# Shaping a nanobody against a YfcL family protein

The starting design is a 121-residue nanobody (VHH) that finds no well-defined seat on its target, a YfcL family protein from Vibrionaceae. Every structure and every effect on binding described here is computed, not measured.

Target sequence: MILDYEQKLLGYLDSLIDSADDDALFAAGYLSGHITLSISYCEEHNLTTVDAVDEQVYSSLIEAQKELTPRDCELVLELWNSAKQAVLA

Starting nanobody: EVQLVESGGGLVKPGGSLRLSCAASGFTSSDLTMAWFRQAPGKEREFVSAIILGRATRYVDSVKGRFTISRDNAKNSLYLQMNSLRAEDTAVYYCAAGSLSGFLPEAMDYWGQGTLVTVSS

Here is the predicted structure of the unmutated complex.
């Protein structure tokens, strides 16, 4: 269930790679790592809902913004919102 | 078996240059994101630079304009050219690789042993 959600999210990001500029490709790679880690966290803690995954991904990204430039943070968060919207449809 | 082996570290004066190499085996490097991380004494391992899926490059702000990441697909190797080195660049530099993982140390699947870079007067 959340593995299906992960596959959809990663599939969306992968679909962007051919047309992505360097900034977009960075954001896709960075976000993909956070999604993968967040799914692993949710599985370890028996969190089985999309909402739990979304919360963990967001929390993970907010913590990471301490390590990124403001522009890179914007790129990643904007992409995260786009990916959620794309999978929702 | 995937292996990553770093080399090229050493002692250099401020303003100097070094070129780090990472020899990869056991996979085709063009299919993965490859990255350099570094760890200074008493600090956490931090992102330095990456080539994302063999194509897009990224740098932490503190090294932009001074460091250049590159790869040689024929040699299956990753490089980091470090110019205008500063004392703050002193660290063990690690090569890392992952399929869809970003630049988080926890998300990288494979790590090298590290190569020490010391920038000192």
């Amino acid at each position: 269930m959340i593995l299906d959600y992960e596959q959809k999210l990663l599939g969306y990001l992968d679909s962007l790679i051919d047309s992505a500029d360097d900034d977009a490709l960075f954001a896709a790679g960075y976000l993909s790592g956070h999604i993968t880690l967040s799914i692993s966290y949710c599985e370890e803690h028996n969190l089985t809902t999309v909402d739990a995954v979304d919360e963990q991904v967001y929390s993970s990204l907010i913590e990471a913004q301490k390590e990124l430039t403001p522009r890179d943070c914007e790129l990643v968060l904007e992409l995260w919102n786009s990916a959620k919207q794309a999978v929702l449809a | 078996e995937v292996q990553l082996v770093e080399s090229g570290g050493g002692l250099v004066k401020p303003g100097g240059s070094l070129r780090l190499s990472c020899a990869a085996s056991g996979f085709t490097s063009s299919d993965l994101t490859m990255a350099w991380f570094r760890q200074a004494p008493g600090k956490e391992r931090e992102f330095v630079s990456a080539i994302i899926l063999g194509r897009a490059t990224r740098y932490v702000d503190s090294v932009k304009g001074r460091f250049t990441i590159s790869r040689d697909n024929a040699k299956n190797s990753l490089y980091l050219q470090m110019n205008s080195l500063r004392a703050e660049d002193t660290a063990v530099y690690y090569c890392a690789a992952g399929s869809l993982s970003g630049f988080l140390p926890e998300a990288m699947d494979y790590w090298g042993q590290g190569t020490l870079v010391t920038v000192s007067s």

Residues are numbered sequentially along each chain, not by an antibody scheme. All edits are to the nanobody, and each design is built on and compared with the best one so far, called the parent.

## Design 1: T57I, L100F, A107M

Together, T57I in CDR2 and L100F and A107M in CDR3 are predicted to benefit binding. The nanobody now settles into a definite pose, with F100 against target I17, A28 and G29, and M107 across target G33, T36 and L37. I57 makes no lasting contact.

Glycine and alanine leave shallow hollows on a helix, which the larger hydrophobic side chains plausibly fill, though no single edit can take the credit. All three are carried forward.

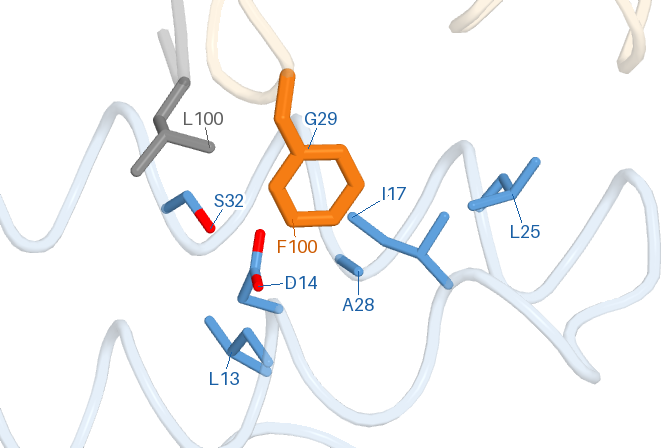
L100F beside target I17, L25, A28 and G29, with the old side chain in gray, the new one in orange and target residues in blue. Only one of the repeated predictions is pictured each time, with dashes for its possible hydrogen bonds; the discussion ignores those that don't recur across predictions.

## Design 2: M107F

With M107F in CDR3, predicted affinity decreases. Methionine lies over target G33, T36 and L37, whereas phenylalanine leaves the pose uncertain. Both are hydrophobic, so shape is the likely issue: a flexible chain can follow a surface that a rigid ring cannot. The parent stays.

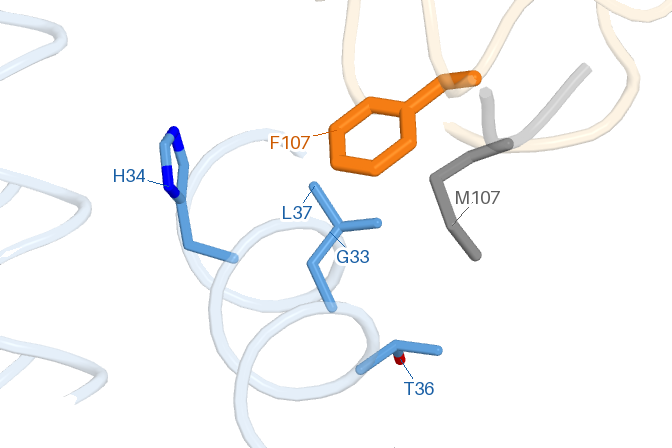
M107F beside target G33, H34, T36 and L37.

## Design 3: M108I

M108I in CDR3 moves predicted binding upward. Neither side chain holds a steady contact with the target, so the contacts do not explain the gain. The stiffer, branched isoleucine may help support the loop. This design becomes the parent.

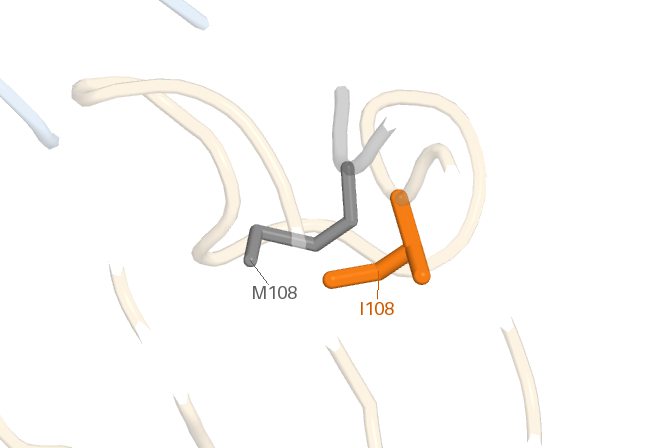
M108I, with no target residue near enough to be drawn.

## Design 4: T28I, S101P, L104G

Combining T28I in CDR1 with S101P and L104G in CDR3 is very harmful to modelled binding. In the parent, S101 rests against target S32 and L104 covers target G33, H34 and L37, while T28 has no regular partner. The variant cannot be placed reliably.

Proline restricts the backbone and removes its amide hydrogen, and glycine gives up all of leucine's packing. Either could unseat the loop, but the effects are not separated here. None of the edits is kept.

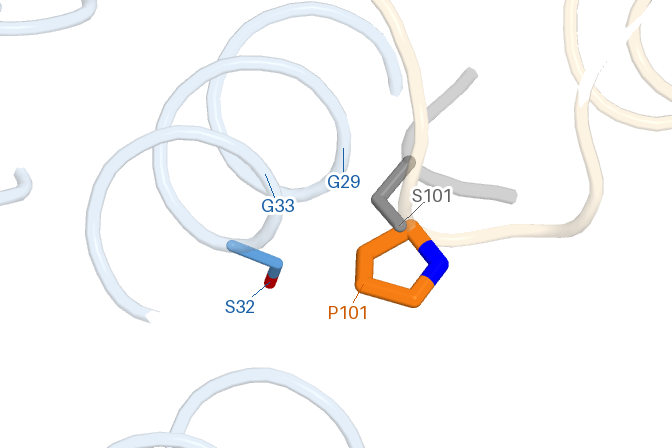
S101P beside target G29, S32 and G33.

## Design 5: F100P

With F100P in CDR3, affinity is expected to fall sharply. The phenyl ring spans target I17, L25, A28 and G29, while proline only grazes G29. Losing that hydrophobic coverage is the probable cause, perhaps compounded by proline's constraint on the loop. F100 remains.

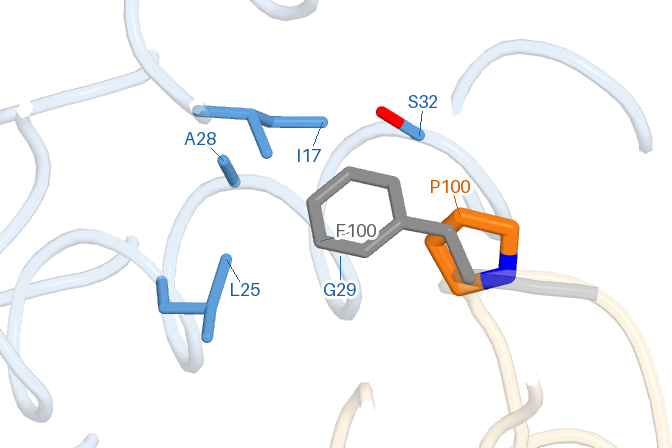
F100P beside target I17, L25, A28 and G29.

## Design 6: R58M

R58M in CDR2 leaves predicted binding about level. R58 forms salt bridges with target D23 and D72 and leans on target F26. Methionine cannot pair with those acids, and the nanobody adopts a different pose in which M58 meets target G33, H34 and L37.

The tie is therefore between different arrangements, and it does not show that the salt bridges are dispensable in the original one. The parent is retained.

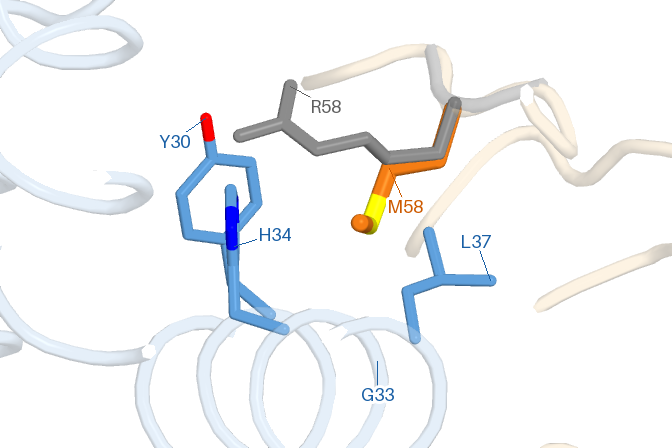
R58M near target Y30, G33, H34 and L37, with the old binder laid onto the new pose.

## Design 7: I52M

The CDR2 edit I52M is predicted to harm binding. Isoleucine touches both L25 and F26 of the target, and methionine keeps only F26. The compact, branched shape seems to fit these neighbours better than a longer, mobile chain, and I52 stays.

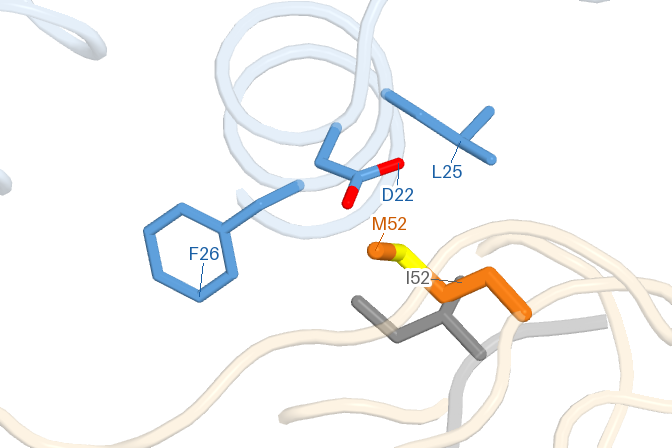
I52M beside target D22, L25 and F26.

## Design 8: L53W, F103S, L104I

With L53W in CDR2 and F103S and L104I in CDR3, computed affinity drops steeply. The parent's L53 only brushes target I17 and L25, but F103 lies against target F26, G29 and Y30, and L104 against G33, H34 and L37. No convincing pose survives the edits.

Replacing a ring among aromatic neighbours with a small, polar serine is an obvious suspect. Tryptophan's bulk or isoleucine's different branching could also contribute. The set is dropped.

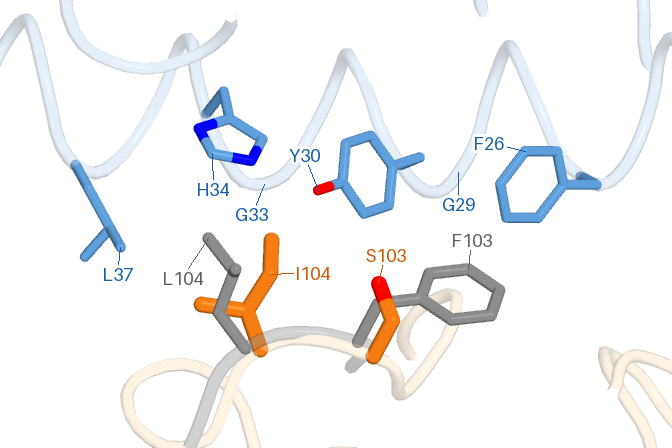
L104I and F103S near target F26, Y30, H34 and L37, with the variant laid onto the earlier design's pose.

## Design 9: F100T

F100T sends predicted binding downward. Threonine keeps no steady hold on the target, giving up the ring's contacts with I17, L25, A28 and G29. Binder L104 picks up target Y30, but that does not make up the difference. As with proline, the side chain is probably too short for this patch. The parent stands.

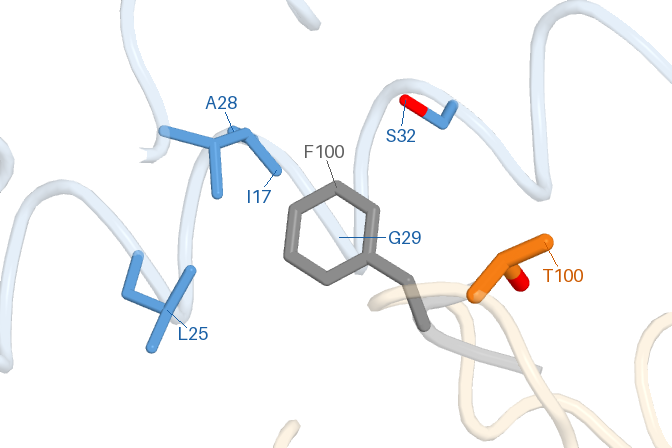
F100T beside target I17, L25, A28 and G29.

## Design 10: L104D

L104D in CDR3 is predicted to do severe harm to binding. Leucine covers target G33, H34 and L37, and with aspartate the nanobody loses its defined placement. Burying a carboxylate against this largely nonpolar surface would cost it its water with little in return, which is a likely reason. L104 is retained.

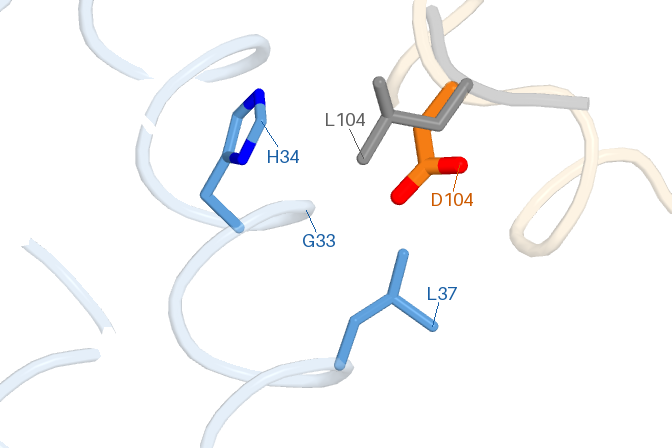
L104D near target G33, H34 and L37, with the variant laid onto the earlier design's pose.

## Design 11: L53F, F100P, P105D

With L53F in CDR2 and F100P and P105D in CDR3, affinity is expected to decrease greatly. In the parent, L53 skims target I17 and L25, F100 covers both along with A28 and G29, and P105 has no stable contact. The variant's pose is unresolved.

F100P is already very damaging alone, so this says little about the other two edits. None is carried forward.

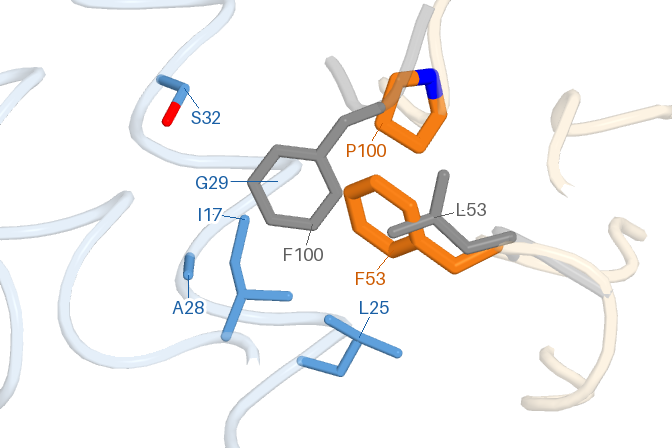
F100P and L53F near target I17, L25, A28 and G29, with the variant laid onto the earlier design's pose.

## Design 12: R55G

R55G in CDR2 drives modelled binding far down. Arginine hydrogen-bonds to the backbone of A20, in a target loop, and lies along target L25. Glycine has no side chain for either job, and the pose becomes uncertain. R55 appears to anchor CDR2, although added backbone freedom may also matter. The edit is discarded.

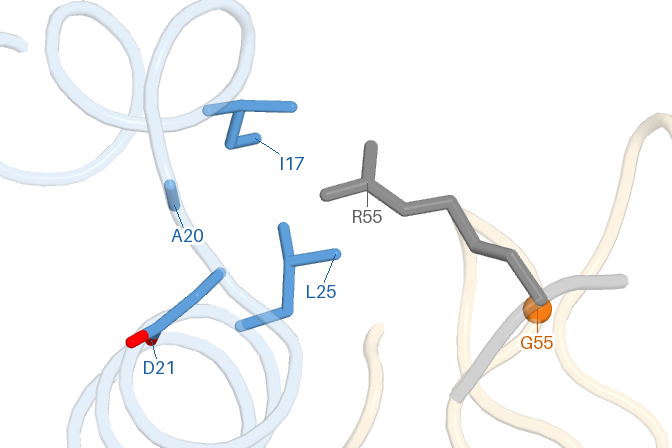
R55G beside target I17, A20, D21 and L25.

## Design 13: R55I

R55I is highly detrimental to predicted binding. Isoleucine could in principle pack against target L25, but its side chain cannot replace the hydrogen bond to target A20, and again no clear pose emerges. Taken with the glycine result, this suggests that the position needs arginine's reach and hydrogen-bond donors, which hydrophobic bulk does not supply. R55 stays.

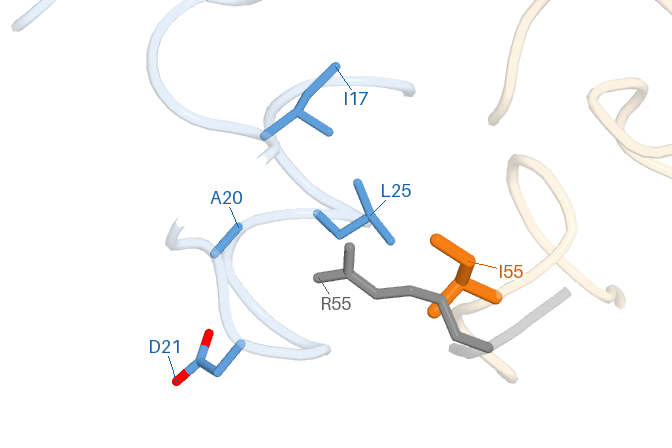
R55I beside target I17, A20, D21 and L25.

## Design 14: S101M

With S101M in CDR3, predicted affinity falls a long way. Serine sits against target S32, whereas methionine makes only glancing contact with target G29. The neighbouring binder residue F100 also loses target A28 and G29. There is probably little room here, so a long side chain lifts the loop off the helix. The parent is unchanged.

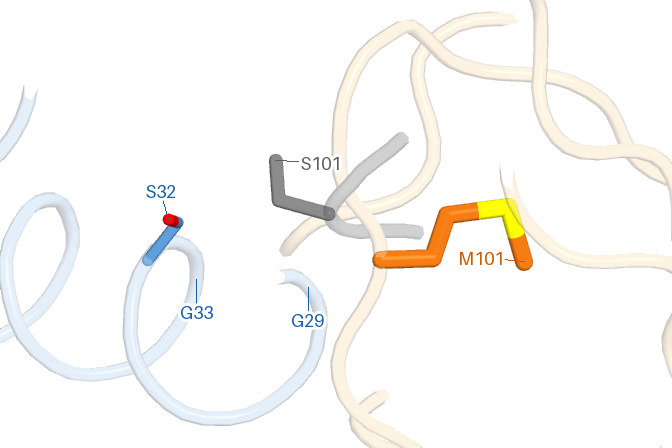
S101M beside target G29, S32 and G33.

## Design 15: L53N, S99G, M107A

L53N in CDR2, together with S99G and M107A in CDR3, is harmful to computed binding. N53 keeps a faint touch on target I17 but not L25, and position 99 has no steady contact before or after. A107 loses methionine's packing on target G33, T36 and L37.

That is the most visible loss, though the combined result cannot tell us what each edit does. The set is not kept.

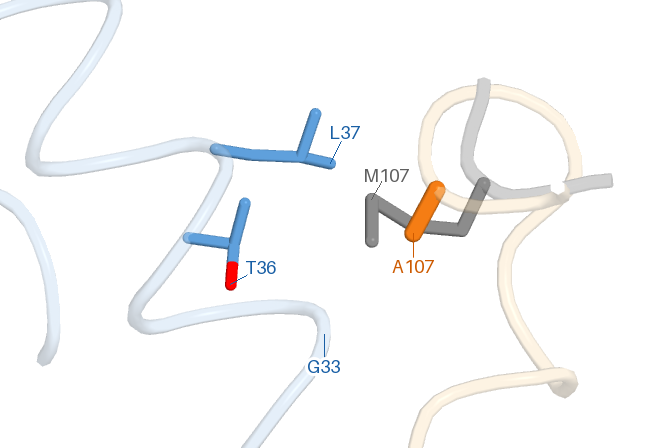
M107A beside target G33, T36 and L37.

## Design 16: D31I, I52L, F100L

D31I in CDR1, I52L in CDR2 and F100L in CDR3 together shift predicted binding downward. Position 31 has no consistent target partner either way. Position 52 trades target L25 and F26 for Y30, and position 100 leaves the patch around target A28 for T36.

Other contacts move too. Binder A56 switches from target D22 to F26, R58 gains packing on target D72, and F103 reaches target L68, while binder D61 and M107 lose target T69 and T36, respectively. The interface seems to slide into a poorer fit, for which no one edit can be blamed. The parent stays.

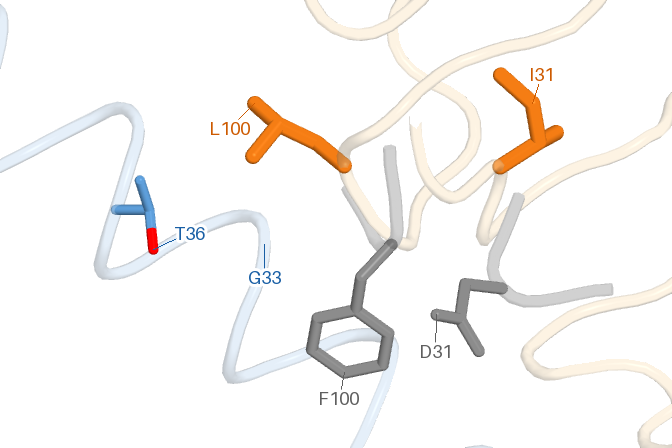
F100L and D31I, with target G33 and T36 drawn and the old binder laid onto the new pose.

## Design 17: S99G

With S99G alone in CDR3, affinity is predicted to increase greatly. Neither residue at 99 engages the target steadily, but binder S101 now hydrogen-bonds to the backbone of target G29 and G33. Binder L104 exchanges target H34 for Y30, and binder D61 lets go of target T69.

Glycine allows backbone angles that serine disfavours, which may let CDR3 settle more closely on the helix. In design 15, the accompanying edits apparently masked or prevented this benefit. This design becomes the parent.

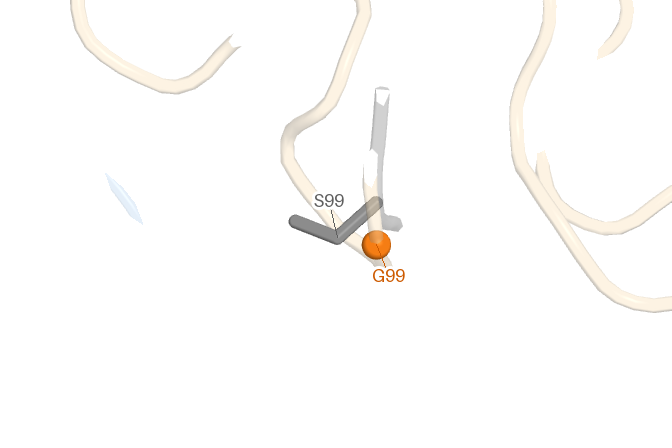
S99G, with no target residue near enough to be drawn.

## Design 18: R55F, R58H, F100L

R55F and R58H in CDR2, with F100L in CDR3, are predicted to be very damaging to binding. F55 still touches target L25 but lacks arginine's hydrogen bonds to the backbone of target I17 and A20. H58 keeps target F26 and hydrogen-bonds to D72, but the salt bridges to D23 and D72 are gone. L100 retains only target G29, losing I17, L25 and A28.

Each replacement does only part of its predecessor's job, and the losses may add up, though their shares are unknown. The parent is kept.

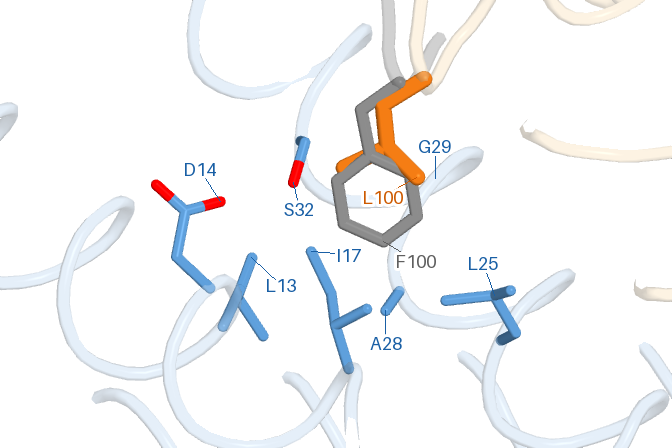
F100L beside target I17, L25, A28 and G29.

## What this target wants from a binder

The best design overall is design 17, which carries T57I, S99G, L100F, A107M and M108I. Its modelled interface is well defined, and it is predicted to bind far better than the start.

Final sequence: EVQLVESGGGLVKPGGSLRLSCAASGFTSSDLTMAWFRQAPGKEREFVSAIILGRAIRYVDSVKGRFTISRDNAKNSLYLQMNSLRAEDTAVYYCAAGGFSGFLPEMIDYWGQGTLVTVSS

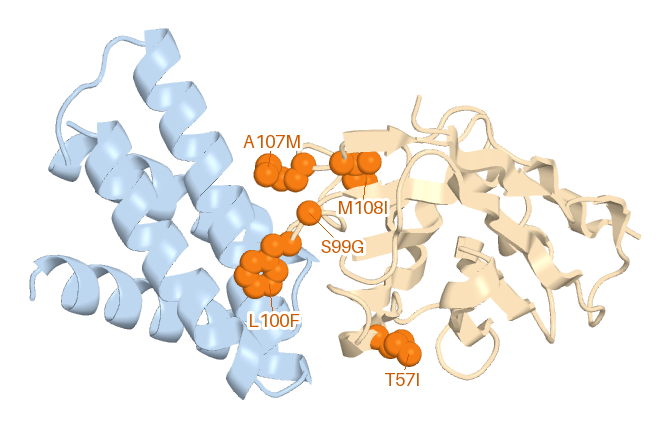
The whole final complex, with the target in pale blue, the binder in pale orange and the side chains that differ from the start as orange spheres.

The predictions favor a hydrophobic CDR3 laid closely over the helical face around target G29 and G33. That means phenylalanine at binder position 100 to span target I17, L25, A28 and G29, leucine at 104 over target Y30 and G33, and flexible methionine at 107 across target G33, T36 and L37. Binder F103 adds aromatic packing on target F26 and Y30, though it is never tested alone. Small residues matter alongside these: serine at 101 hydrogen-bonds to the target backbone, and glycine at 99, like isoleucine at 108, helps without a steady contact of its own.

In CDR2, the predictions favor isoleucine at 52 against target L25 and F26, and arginine at 55 to reach the backbone of target I17 and A20. Arginine at 58 pairs with target D23 and D72 in this pose, although methionine does about as well in another.

They argue against short side chains at 100, a long one at 101, a negative charge at 104, a phenyl ring at 107, methionine at 52, and the loss of arginine at 55. Hydrophobicity alone is not enough: in these models, each side chain also needs the size and shape that suit its patch of the target.